The target is the restriction system protein Mrr-like N-terminal domain-containing protein from Alteromonadales.

Target sequence: MDIIKLVTQKDFYISNRKEFISCDLNPSWRISLLLLVVHLVGRSNKSSRNKVHLVNWALKDTKHENSFLSYVAQQGSRPFINLDPAMDKAIDFALYSKLISISQNRIQLTEDGVAIANRLSKEDVFLVEKSAMTRMKKALTEANVTNSFEGKL

Starting minibinder: QEDDFFEGMSEEEFLKEIYLIVIIQGPIALRAMRRNGASEELIKRYEKGFEAYLKALKELLRKFEKQ

Modelled complex:
Amino acid sequence: MDIIKLVTQKDFYISNRKEFISCDLNPSWRISLLLLVVHLVGRSNKSSRNKVHLVNWALKDTKHENSFLSYVAQQGSRPFINLDPAMDKAIDFALYSKLISISQNRIQLTEDGVAIANRLSKEDVFLVEKSAMTRMKKALTEANVTNSFEGKL
Amino acid sequence: QEDDFFEGMSEEEFLKEIYLIVIIQGPIALRAMRRNGASEELIKRYEKGFEAYLKALKELLRKFEKQ
């Protein structure tokens, strides 16, 4: 029996398979990343959309992370942050799947979102991304995020 | 549709995707079971099944950590 058949056994799936599919977790990686970002570098499982986008952008390339950190340390120019439509799609899917809610310009993890993010935090997944978020955490204030997108006055 | 999702993936990428799917779908499925009136005994049995499957997937993924 190959590994793929083992891990996709029918007994593994919950009785409501249609609900499992309708969550549309493709790509599940981006949704998982979204929940981790809000959980690990948000405040009380809450984050601005801009913080989610900034972290997603920073995780794509160490040069991006370094540009952000240098700017916050007043040792570099303001970064040019590209927004990723795939992350906005992940936000939409998480909202429809009731893993997040959005209120007053903040993304908030729901009870299900917190349960998933807690599990993801403890598992040996996203290790590079978790390490990068730890390095950035003190710099990832909402004020610094806003300044990165809009500039200081 | 489901079958096309995994086309072109390496074995490691496939196993990582399944692992994430189980982590995400577990809480959602258990919440749906409660909403539909499943007993706490049935829910706990399914929770144990999730944990067993996650453990098995984690063991399979360990073979790629030593590359």
């Amino acid at each position: 029996m190959d590994i793929i058949k083992l891990v996709t056994q029918k007994d593994f799936y919950i009785s409501n398979r249609k609900e499992f599919i309708s969550c549309d977790l493709n790509p599940s990686w981006r949704i998982s990343l979204l929940l981790l970002v809000v959980h690990l570098v948000g405040r009380s499982n809450k984050s601005s959309r801009n913080k989610v986008h900034l972290v997603n952008w920073a995780l794509k390339d160490t040069k991006h992370e370094n540009s952000f950190l240098s700017y916050v340390a007043q040792q570099g120019s303001r970064p040019f942050i590209n927004l990723d439509p795939a992350m906005d799609k992940a936000i939409d899917f998480a909202l429809y799947s009731k893993l997040i809610s959005i209120s007053q310009n903040r993304i908030q993890l729901t009870e299900d979102g917190v349960a998933i993010a807690n599990r993801l935090s403890k598992e040996d997944v996203f290790l590079v991304e978790k390490s990068a978020m730890t390095r950035m955490k003190k710099a990832l204030t909402e004020a610094n995020v806003t300044n990165s997108f809009e500039g200081k006055l | 549709q489901e079958d096309d999702f995994f086309e072109g993936m390496s074995e490691e990428e496939f196993l990582k995707e399944i692992y994430l799917i189980v982590i995400i779908q577990g809480p959602i499925a258990l919440r749906a079971m409660r909403r539909n009136g499943a007993s706490e005994e049935l829910i706990k049995r399914y929770e144990k099944g999730f944990e067993a499957y996650l453990k098995a997937l984690k063991e399979l993924l360990r073979k790629f950590e030593k590359q």

All structures and outcomes here are computed, and none has been tested experimentally.

## Candidate 1

The starting binder, the first template, cannot be placed reliably on the target. Does F6Y, adding a hydroxyl to its loop, matter?

Result: The score is essentially unchanged. Placement remains uncertain, and the template stays.

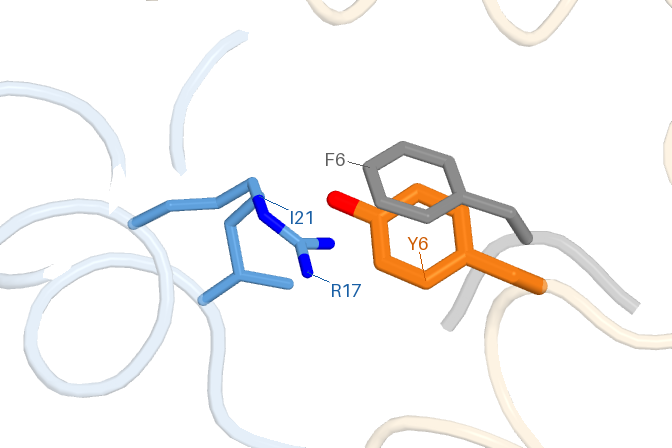
F6Y near target Arg17 and Ile21, with the old side chain gray, the new one orange and target residues blue. In every panel, a dashed line is a polar contact in that particular model; the text follows the consensus of the predictions, so the two can differ.

## Candidate 2

Binder Glu51, in helix 2, has no established partner. What does neutralizing it with E51Q do?

Result: It is expected to reduce affinity. Neither version docks convincingly, so contacts cannot explain why.

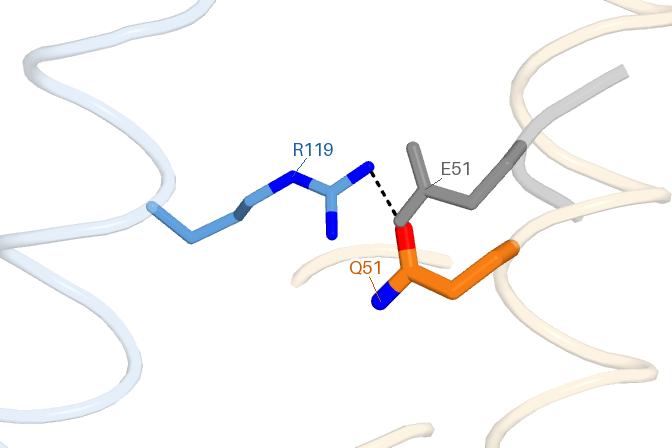
E51Q near target Arg119.

## Candidate 3

How does I18G+I23L+Y46H fare, altering both helices at positions without known contacts?

Result: It is inferior by the score. Docking stays unresolved, and no single replacement can be blamed.

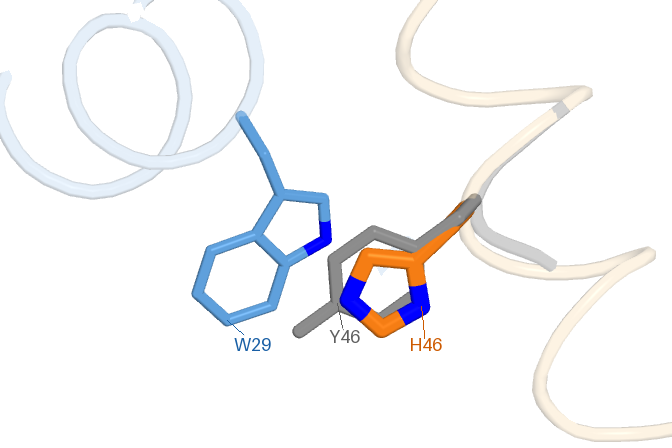
Y46H near target Trp29, with the old binder overlaid.

## Candidate 4

Binder Ile21, in helix 1, also lacks a defined partner. What if I21G removes its side chain?

Result: The modelled interaction gets much stronger, making this the template. The binder now docks, with Gly21 grazing target Ser28. Isoleucine probably kept the helix from approaching closely.

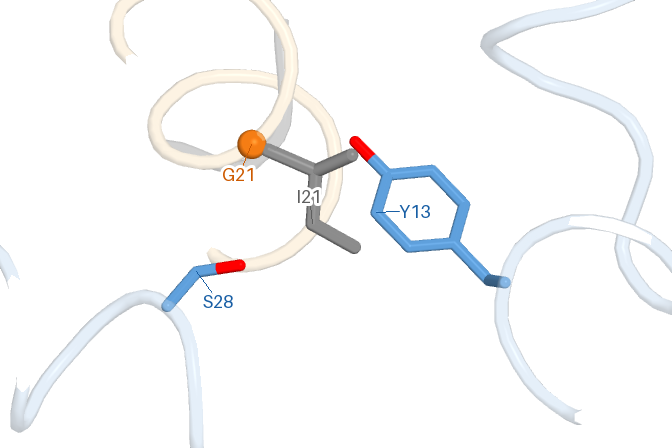
I21G near target Tyr13 and Ser28, with the old binder overlaid.

## Candidate 5

Binder Val22, in helix 1, makes no lasting target contact. Does the similarly shaped but polar V22T matter?

Result: The modelled interaction gets weaker. Thr22 finds no partner either, so the cost may lie in the binder's own fold.

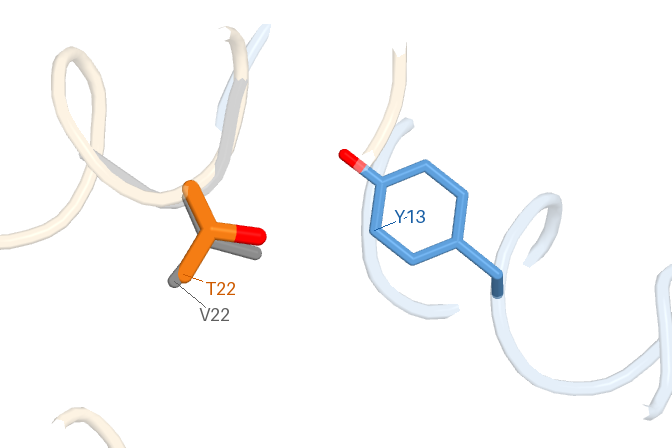
V22T near target Tyr13, with the old binder overlaid.

## Candidate 6

Binder Phe6 rests against target Lys10, Tyr13 and Ile14. In helix 1, Ile18 meets target Tyr13 and Gln25 brushes target Phe93. What does F6Y+I18L+Q25M do?

Result: It is expected to enhance affinity and becomes the template. Tyr6 only skims target Ile14, while Leu18 and Met25 keep their predecessors' partners. Leucine's helix preference or methionine's hydrophobicity may help, but neither is isolated.

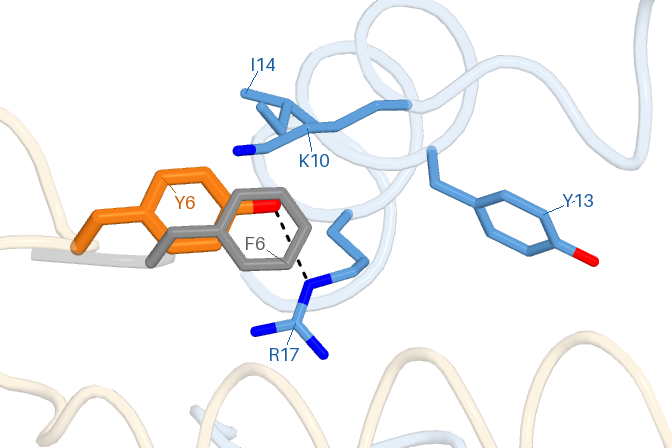
F6Y near target Lys10, Tyr13, Ile14 and Arg17.

## Candidate 7

Binder Tyr53, in helix 2, leans on target Thr8. How does Y53K compare?

Result: It is superior by the score and is carried forward. The binder repositions, with Lys53 lightly touching target Gln9. A flexible, charged chain may suit this polar spot better than a ring.

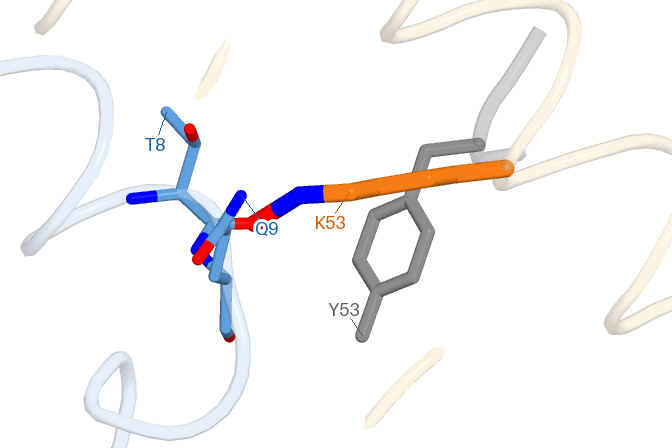
Y53K near target Thr8 and Gln9.

## Candidate 8

Binder Tyr46, in helix 2, grazes target Ile4. What follows when Y46F deletes its hydroxyl?

Result: The modelled interaction gets weaker. Phe46 has no stable contact, and the binder moves, parting its Met25 from target Phe12. The hydroxyl may help set the binder's orientation.

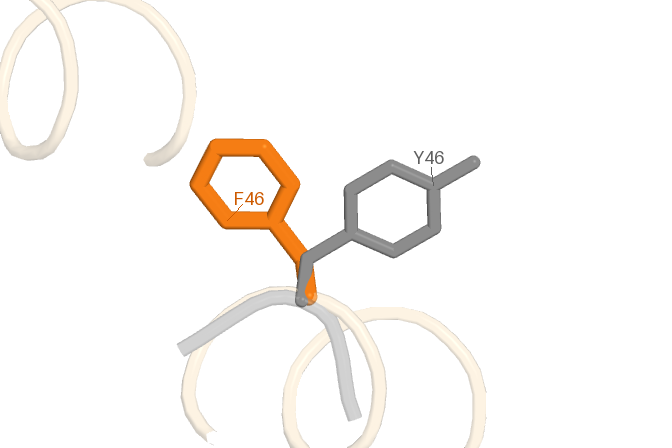
Y46F, with the old binder overlaid and no target residue near enough to draw.

## Candidate 9

Binder Met33, in helix 1, lies against target Ile4. What does a charge, M33K, do here?

Result: Predicted affinity holds level, so the template stays. Lys33 loses that contact. As the binder moves, its Tyr6 gains target Lys10 and its Tyr19 leaves target Val125, changes that may offset each other.

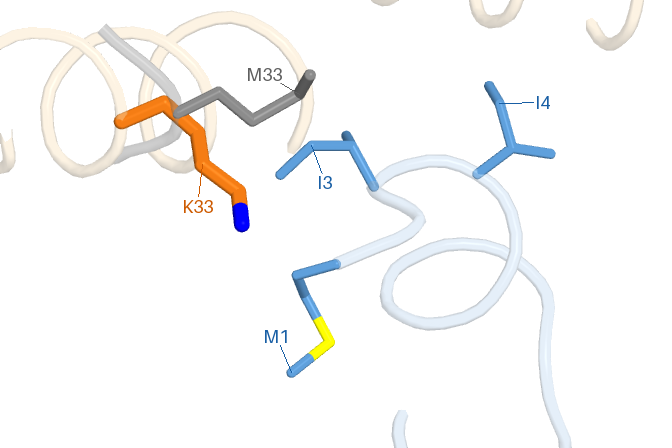
M33K near target Met1, Ile3 and Ile4.

## Candidate 10

Binder Glu7, in the loop, has no regular partner. Does E7Q change anything?

Result: The score hardly moves, and the template is retained. Gln7 is also unengaged, suggesting the charge matters little, although binder Met25 slips off target Phe12.

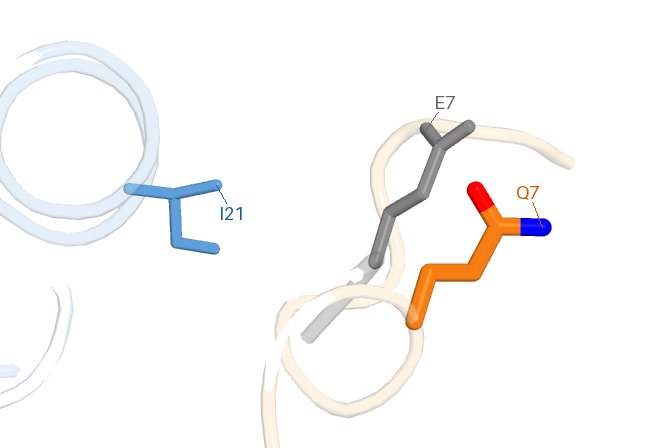
E7Q near target Ile21.

## Candidate 11

Binder Glu17, in helix 1, nestles against target Asn26, Pro27 and Ser28, hydrogen bonding to Ser28 and the backbone of Ser28 and Trp29. Binder Gly21 skims target Phe12, Tyr13 and Ser28, and binder Glu51 forms a salt bridge with target Arg119. How does E17V+G21D+E51Q fare?

Result: It is expected to reduce affinity sharply, and reliable docking disappears. Valine cannot make those side-chain hydrogen bonds, aspartate probably crowds the close approach, and glutamine cannot form a salt bridge. Their individual shares are unknown.

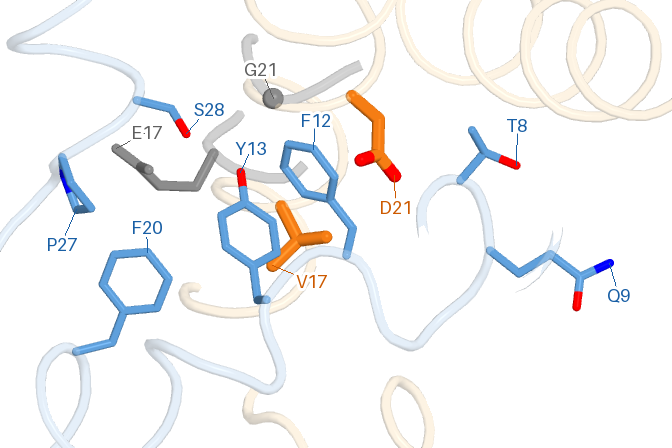
E17V and G21D overlaid on the earlier complex, near target Phe12, Tyr13, Pro27 and Ser28.

## Candidate 12

Binder Met25 sits against target Phe12, binder Tyr46 brushes target Ile4, and binder Phe64, in helix 2, has no lasting target contact. What about M25Q+Y46F+F64L?

Result: It is inferior by the score. In a shifted arrangement, Gln25 just reaches target Glu19, while Phe46 and Leu64 engage nothing. Lost hydrophobic contact may contribute, but Y46F was already unfavorable alone.

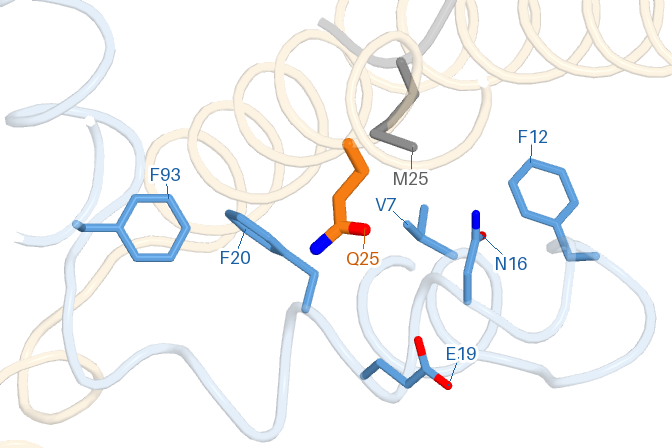
M25Q near target Val7, Phe12, Glu19 and Phe93.

## Candidate 13

Binder Ile28, in helix 1, presses on target Ser97 and Leu99. Does moving its branch with I28L matter?

Result: The modelled interaction gets stronger, giving a new template. Leu28 touches both residues more lightly. Binder Ile23 gains target Glu123 while binder Met25 leaves target Phe12, so the benefit may come from reseating the helix.

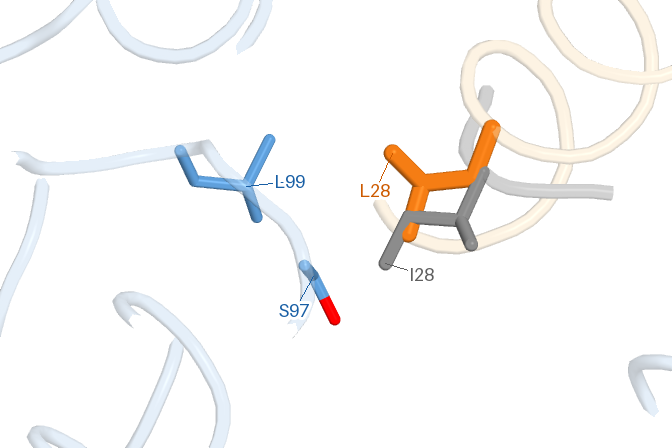
I28L near target Ser97 and Leu99.

## Candidate 14

Binder Phe14, in helix 1, has no consistent target contact. What does F14Y do?

Result: It is expected to reduce affinity. Yet Tyr14 meets target Ile14, and the repositioned binder's Phe5 gains target Ile21. These added contacts do not explain the loss.

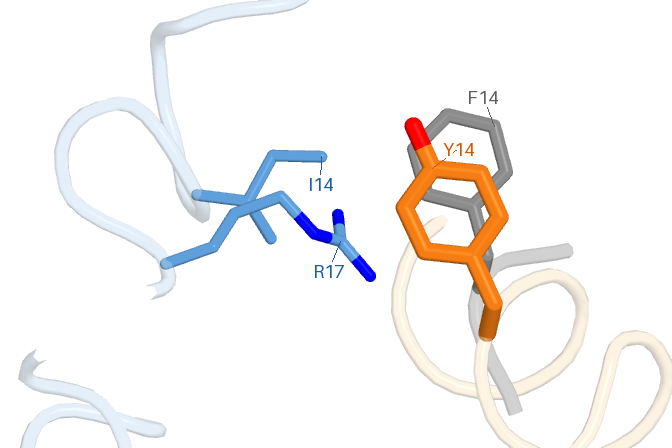
F14Y near target Ile14 and Arg17.

## Candidate 15

Binder Glu7 now grazes target Arg17, while binder Phe14 and Val22 remain unengaged. How does E7A+F14Y+V22T compare?

Result: It is far inferior by the score. The binder docks differently, with Tyr14 hydrogen bonding to target Asp11 and neither Ala7 nor Thr22 finding a partner. F14Y and V22T each lost ground separately, so their costs may accumulate.

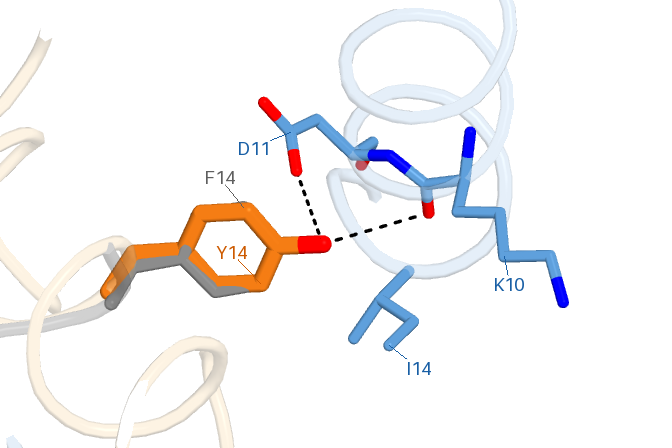
F14Y near target Lys10, Asp11 and Ile14, with the old binder overlaid.

## Candidate 16

Binder Phe5, in the loop, lies against target Lys10, Tyr13, Ile14 and Arg17, and its backbone hydrogen bonds to Arg17. Binder Ala29 (helix 1) and Phe50 (helix 2) cover target Ile3 and Ile4, respectively. What follows from F5Y+A29G+F50L?

Result: The modelled interaction gets weaker. All three positions disengage, and binder Glu17 and Ile23 lose target Pro27 and Glu123, respectively. Poorer hydrophobic packing is a plausible cause, though no replacement is isolated.

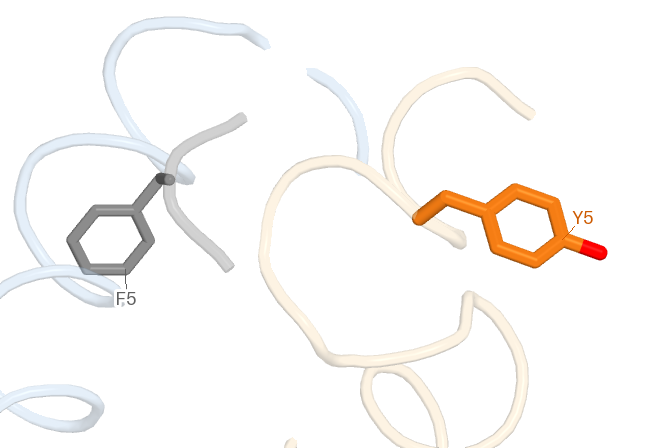
F5Y, with the old binder overlaid and no target residue near enough to draw.

## Candidate 17

Binder Lys16, in helix 1, has no stable target partner. What does reversing its charge with K16E do?

Result: Affinity is expected to fall. Glu16 brushes target Trp29 and Val125, and binder Ile23 loses target Glu123. An acid may be poorly suited to these nonpolar neighbors.

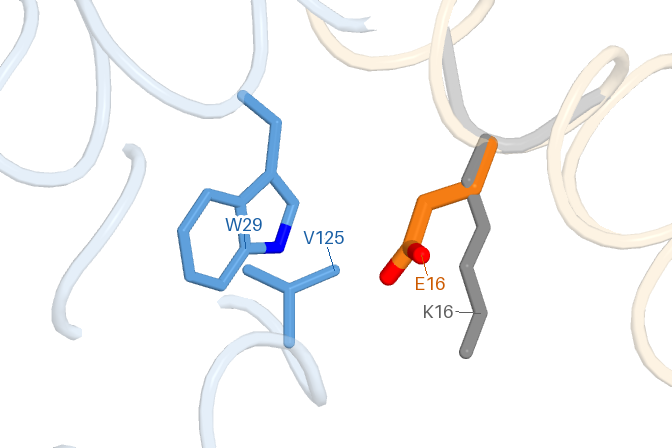
K16E near target Trp29 and Val125, with the old binder overlaid.

## Candidate 18

Binder Tyr19, in helix 1, hydrogen bonds to target Glu123 and rests on target Val125. What happens with Y19F?

Result: The score is about even, and the template stays. Phe19 lies against both residues without the hydrogen bond. Binder Ile23 trades target Glu123 for Arg119, binder Leu28 settles on target Ser97, and binder Glu17 loses target Pro27. Repacking may compensate for the missing bond.

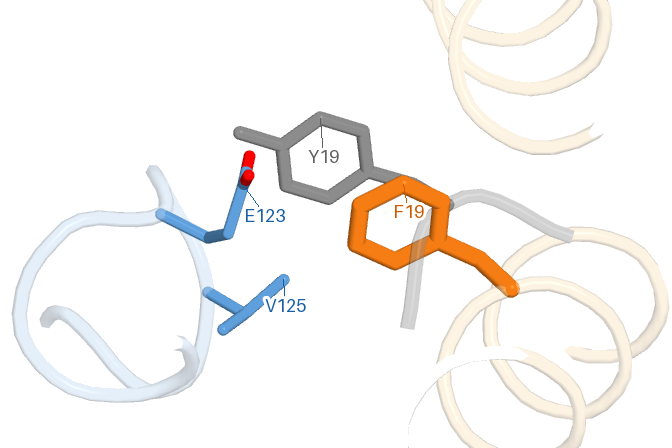
Y19F near target Glu123 and Val125.

## The final design

Candidate 13 is best overall, carrying F6Y+I18L+I21G+Q25M+I28L+Y53K. It is far superior to the start by the score, with a confidently predicted interface.

Final sequence: QEDDFYEGMSEEEFLKELYLGVIIMGPLALRAMRRNGASEELIKRYEKGFEAKLKALKELLRKFEKQ

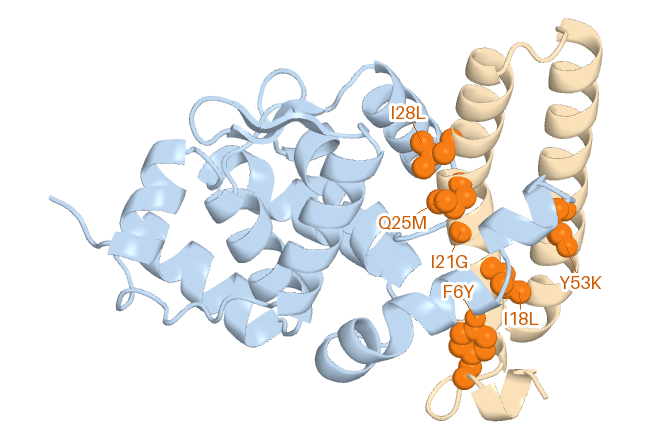
The final complex, target pale blue and binder pale orange, with side chains that differ from the start as orange spheres.

## What this target wants

The predictions favor a binder helix lying close to target Ser28, with glycine at binder position 21, the replacement with the largest gain. Nearby, binder Glu17 supplies an acid that hydrogen bonds to target Ser28 and the backbone of Ser28 and Trp29.

Nonpolar side chains carry much of the modelled interface. Binder Phe5 covers target Lys10, Tyr13, Ile14 and Arg17, and binder Leu20 meets target Ser28, Trp29, Val125 and Phe126. Binder Ile23, Ile24, Met25 and Pro27 reach target Leu120, Ile31, Val7 and Ile116, respectively. Binder Ala29, Met33, Tyr46 and Phe50 cover target Ile3 and Ile4. Salt bridges join binder Arg31, Glu51 and Lys58 to target Asp112, Arg119 and Glu123, respectively. Many of these positions were never varied alone.

In the binder, the predictions also favor leucine at 28 and lysine at 53, and accept either tyrosine or phenylalanine at 19. They argue against bulk at 21, tyrosine at 14, glutamate at 16, threonine at 22, phenylalanine at 46 and neutralizing Glu51.